The target is an acylphosphatase from Psychrosphaera: MKTYKYIVTGKVQGVWFRKNTKQIATQLGMTGYANNLVTGQVKVMATGTDEQHKELKAFLHVGSENAEVQTVDTEEMPQTSFEDFTTG

The starting binder is a nanobody of 118 residues: QVQLQESGGGLVQAGGSLRLSCAASAANFELYIMGWYRQAPGKERAAAAAASDSGVSFAADSVKGRFTISRDNAKNTVYLQMNSLKPEDTAVYYCAAIDVDDPELKYWGQGTQVTVSS

Folding the sequences together gives this model.
């Protein structure tokens, strides 16, 4: 299990992006969160397997219906335990 | 390279159903998230539904409960069952393949027109 931070840049706030990220991460069996940043980006912290992370990252590039994802910046973080996947 | 060919579009009355198909020419079909995007007149192309081989799926809120994506890995084919169609669903529908190992690369079909009359 590894924890990664994903910083998602683009038209990603106010377009249900965090809700869709939560749904996908939960279907994958991952825990963490997706939070809006004051910069207009979305910060995603997720804990899961390498295969779950590959799928999550690919879905982040799909985005939500009205989202326009420009970049997804990925950074490995110290392993962190979360109870579920939340949005904020 | 991945090549994608959509079929099944057409004209349908509101409330009707259509089933779109997308045949993929890909050596490792399971490495792709397969998706359906749509582009309505005067709008940008937007994701409608997507599914991975592992059973994870996405559906846009505007189509949840009405559209169902499915895959037949033996035939390298993905389907979009569209029920309870509305005039707002009128668009060119594109099949897409997104490589889970390199998700900035997306492969697109030529598109198939779906027209929903009131």
């Amino acid at each position: 299990m590894k924890t990664y931070k994903y910083i998602v840049t683009g038209k990603v706030q106010g377009v249900w992006f965090r809700k869709n990220t939560k749904q996908i991460a939960t279907q994958l069996g991952m825990t963490g969160y997706a939070n809006n940043l004051v910069t207009g980006q979305v910060k995603v912290m997720a804990t899961g397997t390498d295969e779950q992370h590959k799928e999550l990252k690919a879905f982040l590039h799909v985005g939500s219906e009205n989202a326009e994802v420009q970049t997804v910046d990925t950074e490995e973080m110290p392993q962190t335990s979360f109870e579920d996947f939340t949005t904020g | 390279q991945v090549q994608l060919q959509e079929s099944g579009g057409g004209l349908v009355q509101a409330g009707g159903s259509l089933r779109l198909s997308c045949a993929a020419s890909a050596a490792n079909f399971e490495l792709y998230i397969m998706g359906w995007y749509r582009q309505a007149p005067g709008k940008e192309r937007a994701a409608a539904a997507a599914a991975s081989d592992s059973g994870v799926s996405f559906a846009a809120d505007s189509v949840k409960g009405r559209f169902t994506i499915s895959r037949d890995n033996a035939k390298n084919t993905v389907y979009l069952q569209m029920n309870s169609l509305k005039p707002e669903d009128t668009a060119v529908y594109y099949c897409a393949a997104i490589d889970v190992d390199d998700p900035e690369l997306k492969y697109w079909g030529q598109g198939t027109q779906v027209t929903v009359s009131s």

The site is largely helical, with Asn20, Gln23, Ile24, Gln27 and Leu28 in one stretch of the target and Lys54, Glu55, Lys57, Ala58, Phe59, His61 and Val62 in another. Loop residues Ser64, Glu65 and Asn66 and strand residues Glu68 and Val72 complete it. Numbering runs sequentially along each chain, without an antibody scheme.

All structures and binding outcomes here come from computation, and none has been measured. Each mutant is built on and compared with the reference, the best design so far, initially the starting nanobody.

## Positions 56 and 58

Q: What does Val56→Ile/Phe58→Arg do in the binder's CDR2?

A: It brings a large predicted loss, with no reliable bound structure. In the reference, Val56 rests on the target's Gln27, Leu28 and Phe59, and Phe58 on its Asn20, Ile24, Phe59 and Ser64. Extra bulk or a charge may suit this partly hydrophobic surface badly, but the replacements cannot be judged separately.

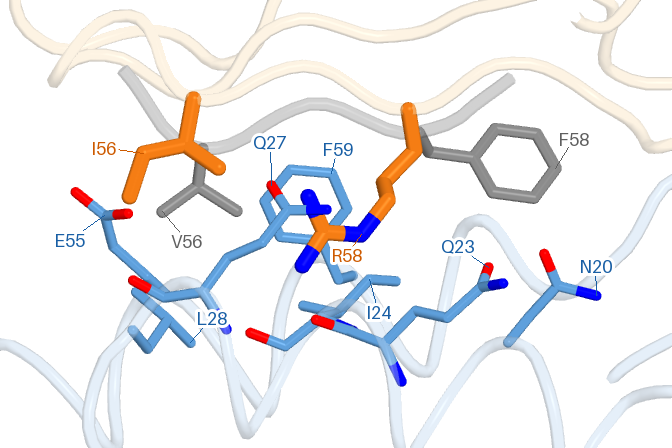
Val56→Ile/Phe58→Arg laid onto the reference pose near target Ile24, Leu28 and Phe59, with old side chains gray, new ones orange and target residues blue. The close-ups each come from a single predicted structure, whose polar contacts are dashed; the description keeps to bonds found in a majority of the models.

## Positions 52 and 56

Q: How does Ser52→Thr/Val56→Asp fare in the same loop?

A: Computed binding goes down sharply, and the model finds no convincing placement. Ser52 had hydrogen-bonded to the target's Glu55. Threonine keeps a hydroxyl, whereas aspartate brings a charge toward the target's Leu28 and Phe59. Burying that charge is a plausible cost, though it is not isolated here.

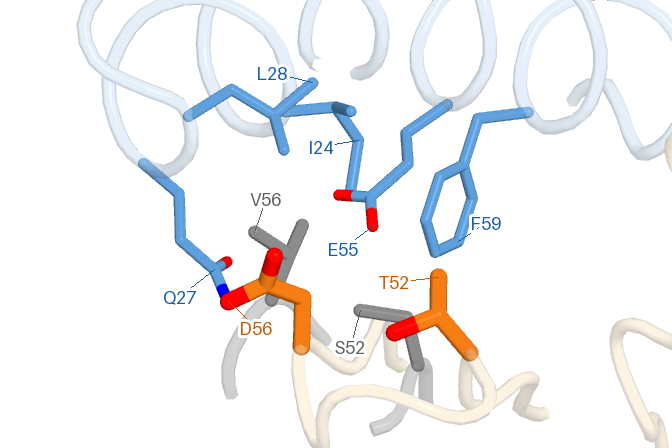
Ser52→Thr/Val56→Asp with target Leu28, Glu55 and Phe59.

## Positions 57 and 101

Q: What follows from Ser57→Asn/Asp101→Trp, in CDR2 and CDR3?

A: Predicted binding is about level, so the reference stays. Asn57 keeps the backbone hydrogen bond to the target's Gln27. Trp101 gives up aspartate's salt bridge with the target's Lys54 and lies against that lysine instead. Packing may compensate for the lost charge pair, or the two replacements may offset each other.

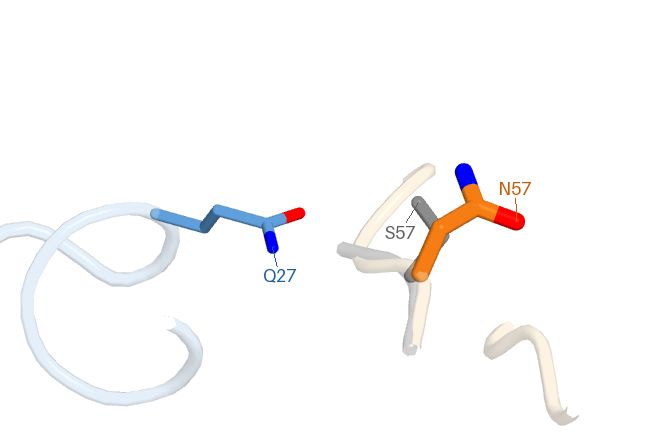
Ser57→Asn beside target Gln27.

## Positions 57 and 103

Q: And Ser57→Leu/Pro103→Tyr, in those same loops?

A: This is a far poorer predicted binder, with no trustworthy pose. Pro103 had nestled against the target's Lys57, Ala58 and His61. Tyrosine needs more room and lacks proline's backbone constraint, while leucine enlarges the residue bonded to the target's Gln27. Either could be responsible.

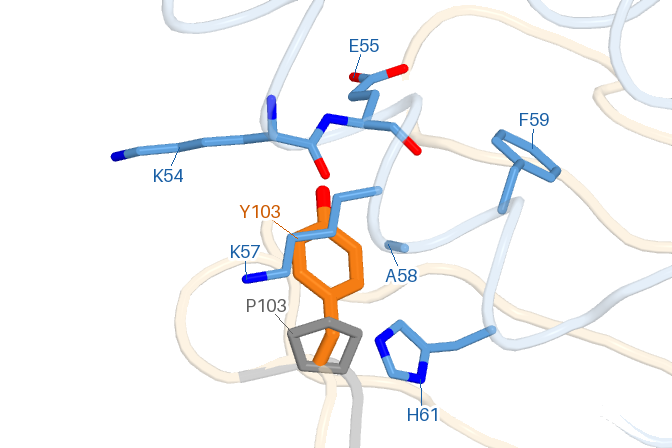
Pro103→Tyr laid onto the reference pose near target Lys57, Ala58 and His61.

## Position 101

Q: What does Asp101→Glu change in CDR3?

A: It gives a predicted gain and becomes the new reference. Glu101 retains the salt bridge to the target's Lys54 and also packs against it, probably helped by its extra methylene.

The surrounding interface adjusts too. Binder Ala47 forms a backbone-to-backbone hydrogen bond with target Glu65, which loses its salt bridge to binder Arg38. Binder Val56 reaches target Ile24, while binder Phe58 leaves target Ile24 and Phe59.

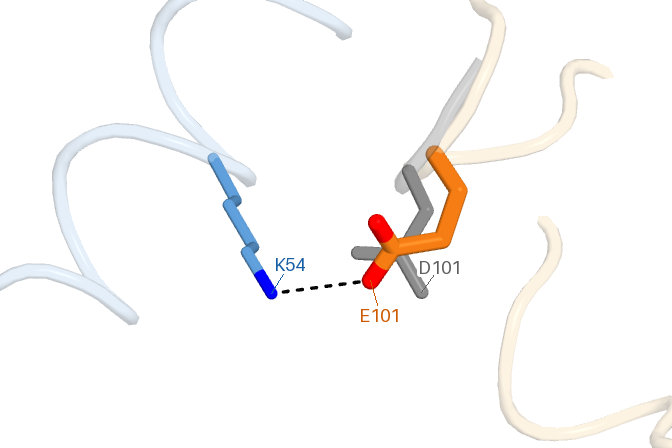
Asp101→Glu beside target Lys54.

## Position 57

Q: With Glu101 in place, what does Ser57→Leu do by itself?

A: It is expected to hurt greatly. The backbone bond to the target's Gln27 disappears, and leucine sits against the target's Ala58 and Phe59. Binder Ile33 and Ser52 lose their hold on that phenylalanine, suggesting a displaced CDR2. Leucine alone could therefore explain the earlier loss with Pro103→Tyr.

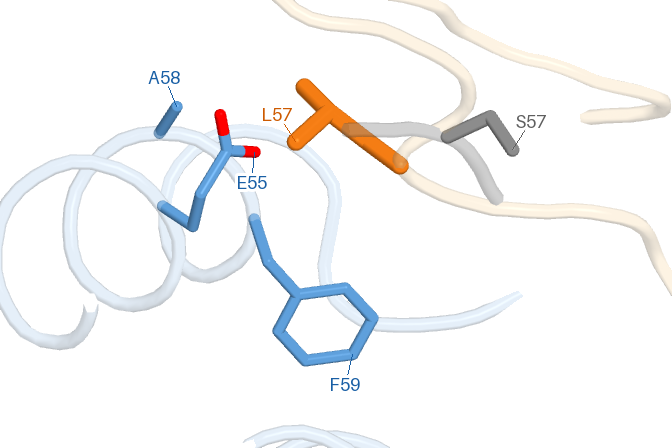
Ser57→Leu near target Glu55, Ala58 and Phe59, with the old binder laid onto the new pose.

## Position 106

Q: What happens with Lys106→Gly in CDR3?

A: The mutant underperforms in silico. Lysine had hydrogen-bonded to the backbone of the target's His61, and glycine makes no lasting contact. The cost could come from removing a long side chain or loosening the loop, so this does not establish that the bond itself is needed.

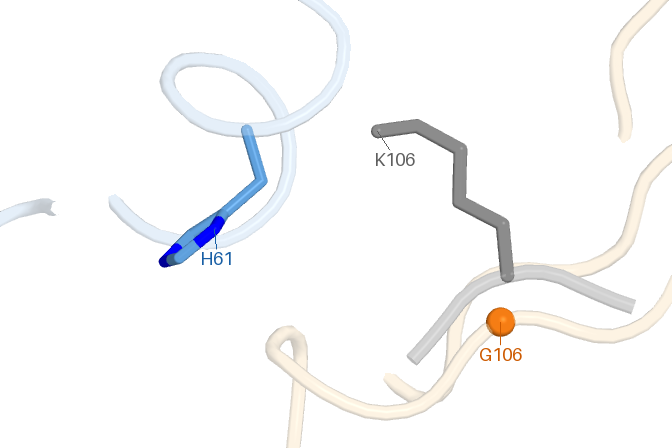
Lys106→Gly beside target His61.

## Positions 54 and 106

Q: How does Ser54→His/Lys106→Asn, in CDR2 and CDR3, compare?

A: Computed binding goes down. His54 preserves serine's hydrogen bond to the target's Glu55 and adds packing. Asn106, however, has no stable contact with the target, and binder Glu104 also leaves target His61. Shortening residue 106 may again matter, although histidine's share is unknown.

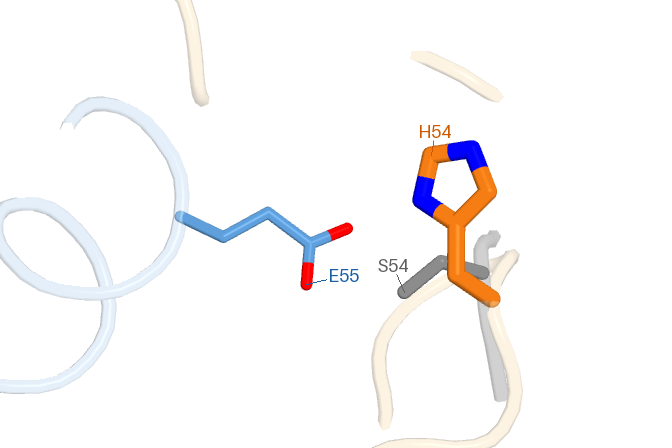
Ser54→His beside target Glu55.

## Position 33

Q: What is the effect of Ile33→Met in CDR1?

A: The result is a predicted loss. Methionine covers the target's Ala58 and Phe59, as isoleucine did, and extends to its Val62, which binder Ile98 stops touching. The longer, more flexible chain may crowd its neighbors, so reaching more of the target need not mean fitting it better.

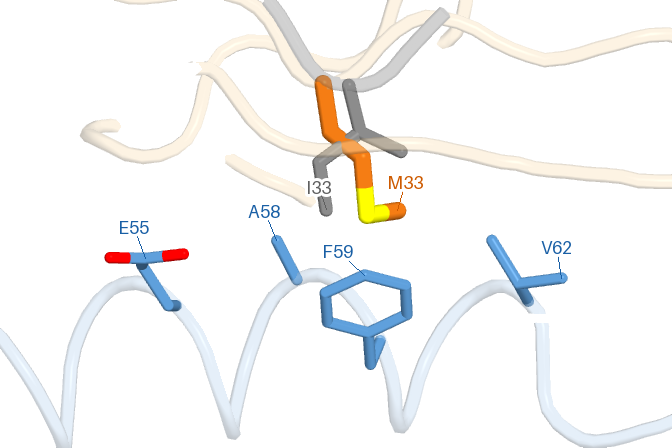
Ile33→Met with target Ala58, Phe59 and Val62.

## Positions 33 and 58

Q: What about the combination Ile33→Met/Phe58→Gln?

A: It too is a poorer predicted binder than the reference. Met33 again extends to the target's Val62. Where Phe58 lay against the target's Asn20 and Ser64, glutamine hydrogen-bonds to Asn20 and the Gly63 backbone and packs against Ile24 and Phe59. Binder Ala47 loses its bond to target Glu65. Since methionine alone is unfavorable, glutamine cannot be assigned the blame.

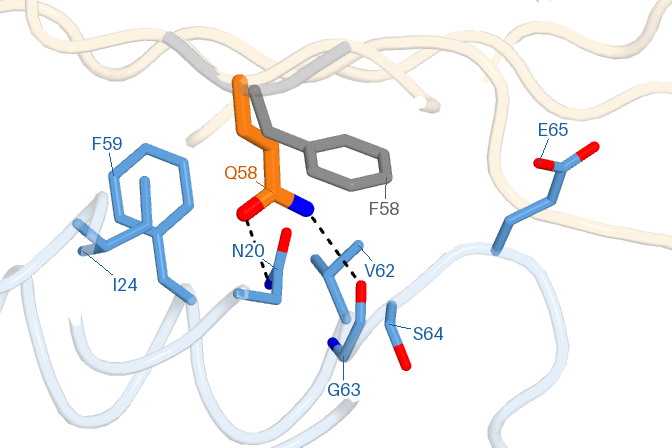
Phe58→Gln with target Asn20, Ile24, Phe59 and Gly63.

## Position 104

Q: Does Glu104→Thr in CDR3 make a difference?

A: Computed binding is essentially unchanged, and the replacement is not kept. Glutamate leaned on the target's His61, which threonine only grazes. That contact, and the charge here, appear to contribute little.

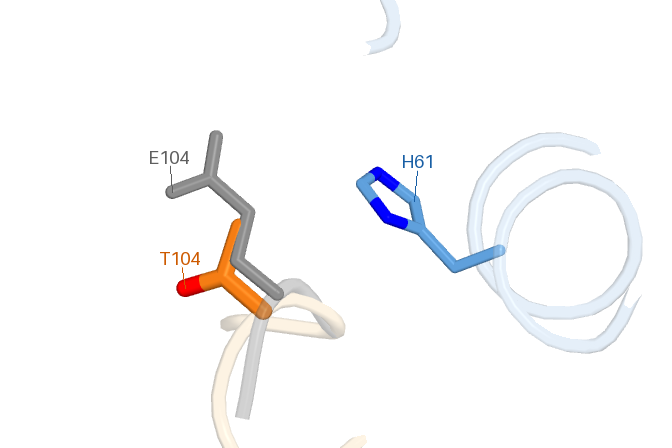
Glu104→Thr beside target His61.

## Positions 56 and 57

Q: How does CDR2 respond to Val56→Leu/Ser57→Asn?

A: The predicted loss is large. Leu56 still meets the target's Gln27, Leu28 and Phe59 but misses Ile24, and Asn57 keeps the backbone bond to Gln27. Asparagine appeared earlier in a neutral pair, which casts suspicion on leucine's shape. These modest contact changes do not explain the size of the drop.

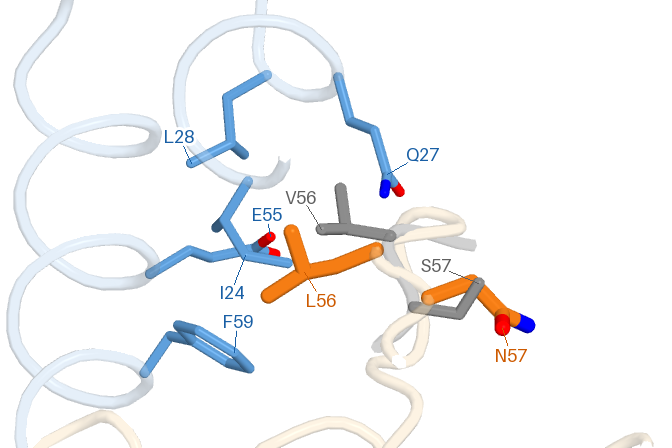
Val56→Leu/Ser57→Asn with target Ile24, Gln27, Leu28 and Phe59.

## Position 57, with threonine

Q: What comes of Ser57→Thr?

A: It is expected to hurt. The backbone bond to the target's Gln27 survives, but binder Ala47 loses its bond to target Glu65, and binder Lys64 approaches the like-charged target Lys19. Branching next to the backbone may nudge CDR2 and alter how the nanobody sits.

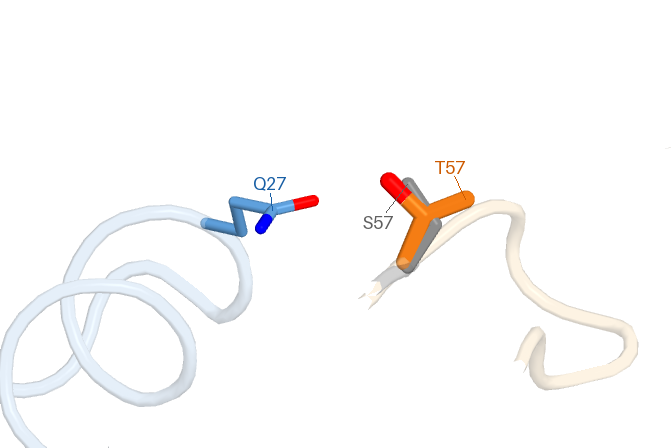
Ser57→Thr beside target Gln27.

## Position 54

Q: What does Ser54→Phe do in CDR2?

A: Computed binding falls steeply. The ring lies against the target's Glu55 but cannot supply serine's hydrogen bond, probably leaving the carboxylate poorly satisfied. Farther away, target Glu65 trades its backbone bond with binder Ala47 for a salt bridge with binder Arg38.

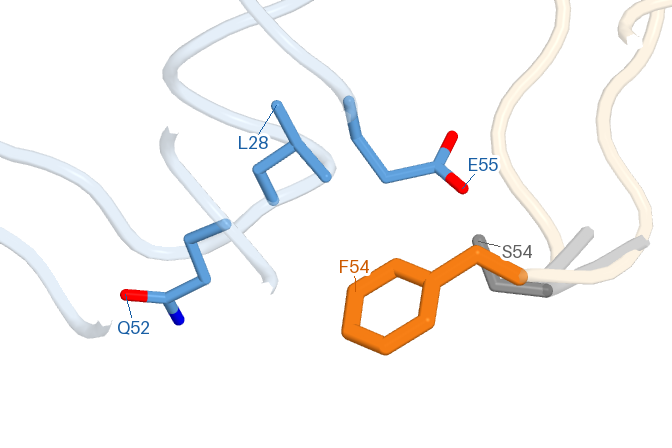
Ser54→Phe with target Leu28, Gln52 and Glu55.

## Positions 33 and 106

Q: How does Ile33→Val/Lys106→Met, in CDR1 and CDR3, fare?

A: It outperforms the reference in silico, and both replacements are carried forward. The smaller Val33 still covers the target's Ala58 and Phe59, while binder Ala50 takes over from Ile98 against target Val62. Met106 loses lysine's hydrogen bond and only brushes the target's His61, so that bond is dispensable here.

Valine may allow closer seating, and methionine retains a length that glycine and asparagine lacked. Neither is tested alone, so the credit belongs to the pair.

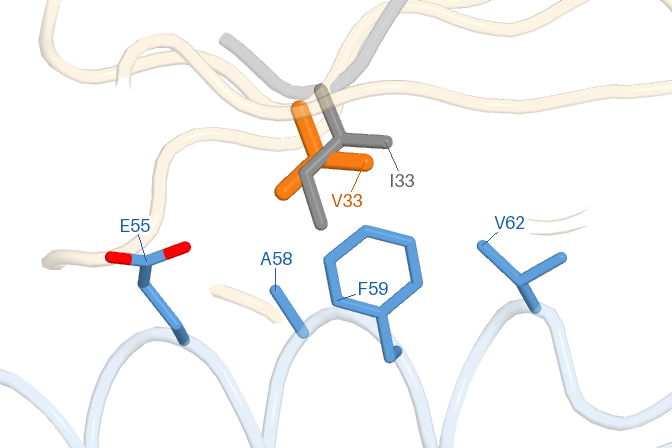
Ile33→Val with target Ala58, Phe59 and Val62.

## Positions 57 and 58

Q: On this reference, what does Ser57→Leu/Phe58→Trp do?

A: It underperforms badly in silico and yields no dependable complex. Ser57 had bonded to the target's Gln27, and Phe58 had rested on its Asn20, Val62 and Ser64. Leucine's earlier showing could account for the loss, so little is learned about tryptophan.

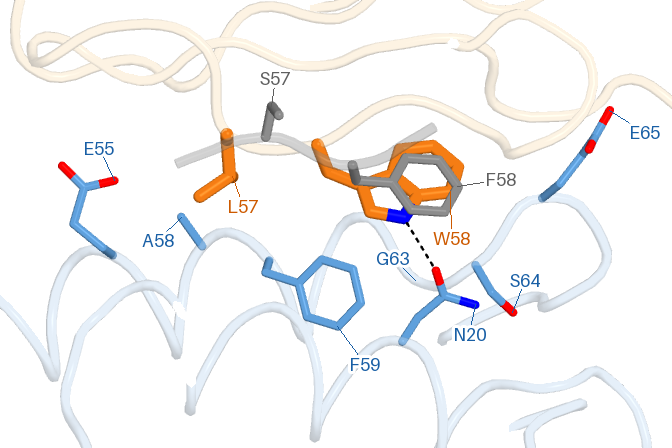
Ser57→Leu/Phe58→Trp with target Asn20, Phe59 and Ser64.

## Positions 53 and 58

Q: And Asp53→Gly/Phe58→Trp, both in CDR2?

A: Predicted binding holds about steady, and the reference is retained. Neither residue at 53 engages the target consistently. Trp58 hydrogen-bonds to the target's Asn20 and packs against Asn20, Ile24 and Ser64, giving up Val62. A larger aromatic seems to be accommodated, at least alongside Gly53.

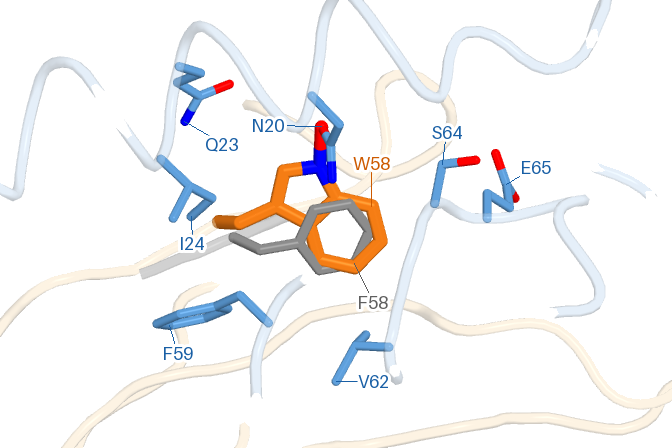
Phe58→Trp with target Asn20, Ile24, Val62 and Ser64.

## Position 57, with leucine

Q: What does Ser57→Leu do alone, now that Val33 and Met106 are present?

A: Once more there is a large predicted loss. Leucine settles against the target's Ile24, and the backbone bond to target Gln27 passes to binder Val56. Binder Val33 and Ser52 lose target Phe59, and binder Ala50 loses target Val62. The loop appears to shift, sacrificing central packing to house leucine.

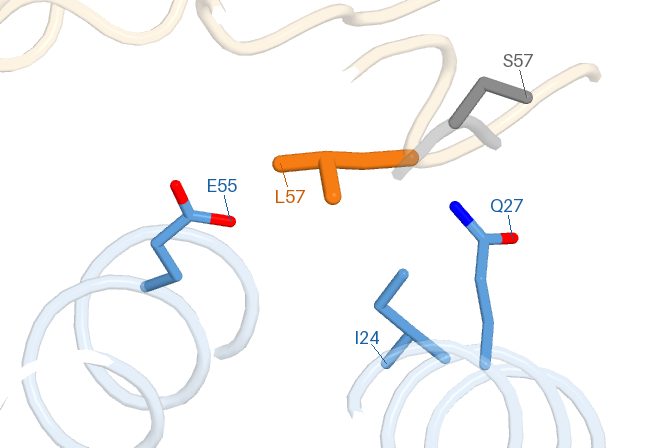
Ser57→Leu with target Ile24, Gln27 and Glu55.

## What the target asks of a binder

The best design carries Ile33→Val/Asp101→Glu/Lys106→Met and is a far better predicted binder than the start, with a confidently modelled interface.

Its sequence is: QVQLQESGGGLVQAGGSLRLSCAASAANFELYVMGWYRQAPGKERAAAAAASDSGVSFAADSVKGRFTISRDNAKNTVYLQMNSLKPEDTAVYYCAAIDVEDPELMYWGQGTQVTVSS

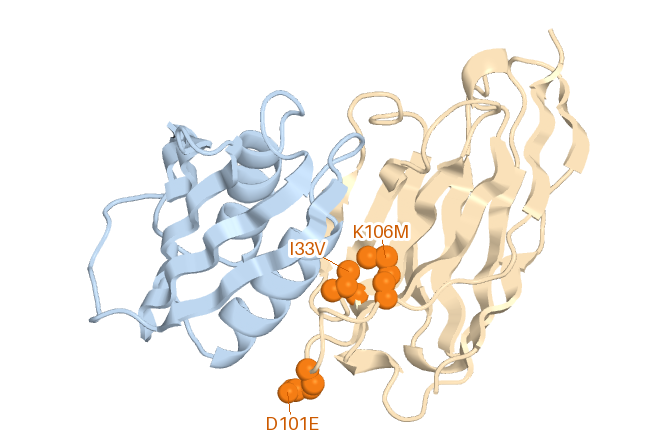
The final complex, with the target pale blue, the binder pale orange and side chains that differ from the start as orange spheres.

The predictions favor compact hydrophobic residues around the target's Phe59: valine at binder position 33, reaching Ala58 as well, and valine at 56, reaching Ile24, Gln27 and Leu28. Methionine at 33 is unfavorable, and every mutant altering 56 fares much worse, though always with a second replacement. An aromatic residue suits binder position 58, beside target Asn20 and Ser64.

In CDR2, they favor serines at 52 and 54, hydrogen-bonding to target Glu55, and at 57, whose backbone binds target Gln27. Phenylalanine at 54 and leucine or threonine at 57 are best avoided.

In CDR3, they favor glutamate at 101, which both pairs with and packs against target Lys54. Pro103 remains against target Lys57, Ala58 and His61, although its importance is not isolated. Position 104 tolerates threonine, while 106 seems to prefer a long side chain, which need not be charged. Framework residues Ala46, Ala47, Ala60 and Ser62 hold the target's Glu65. Throughout, the predictions favor preserving this close fit over adding bulk to gain contacts.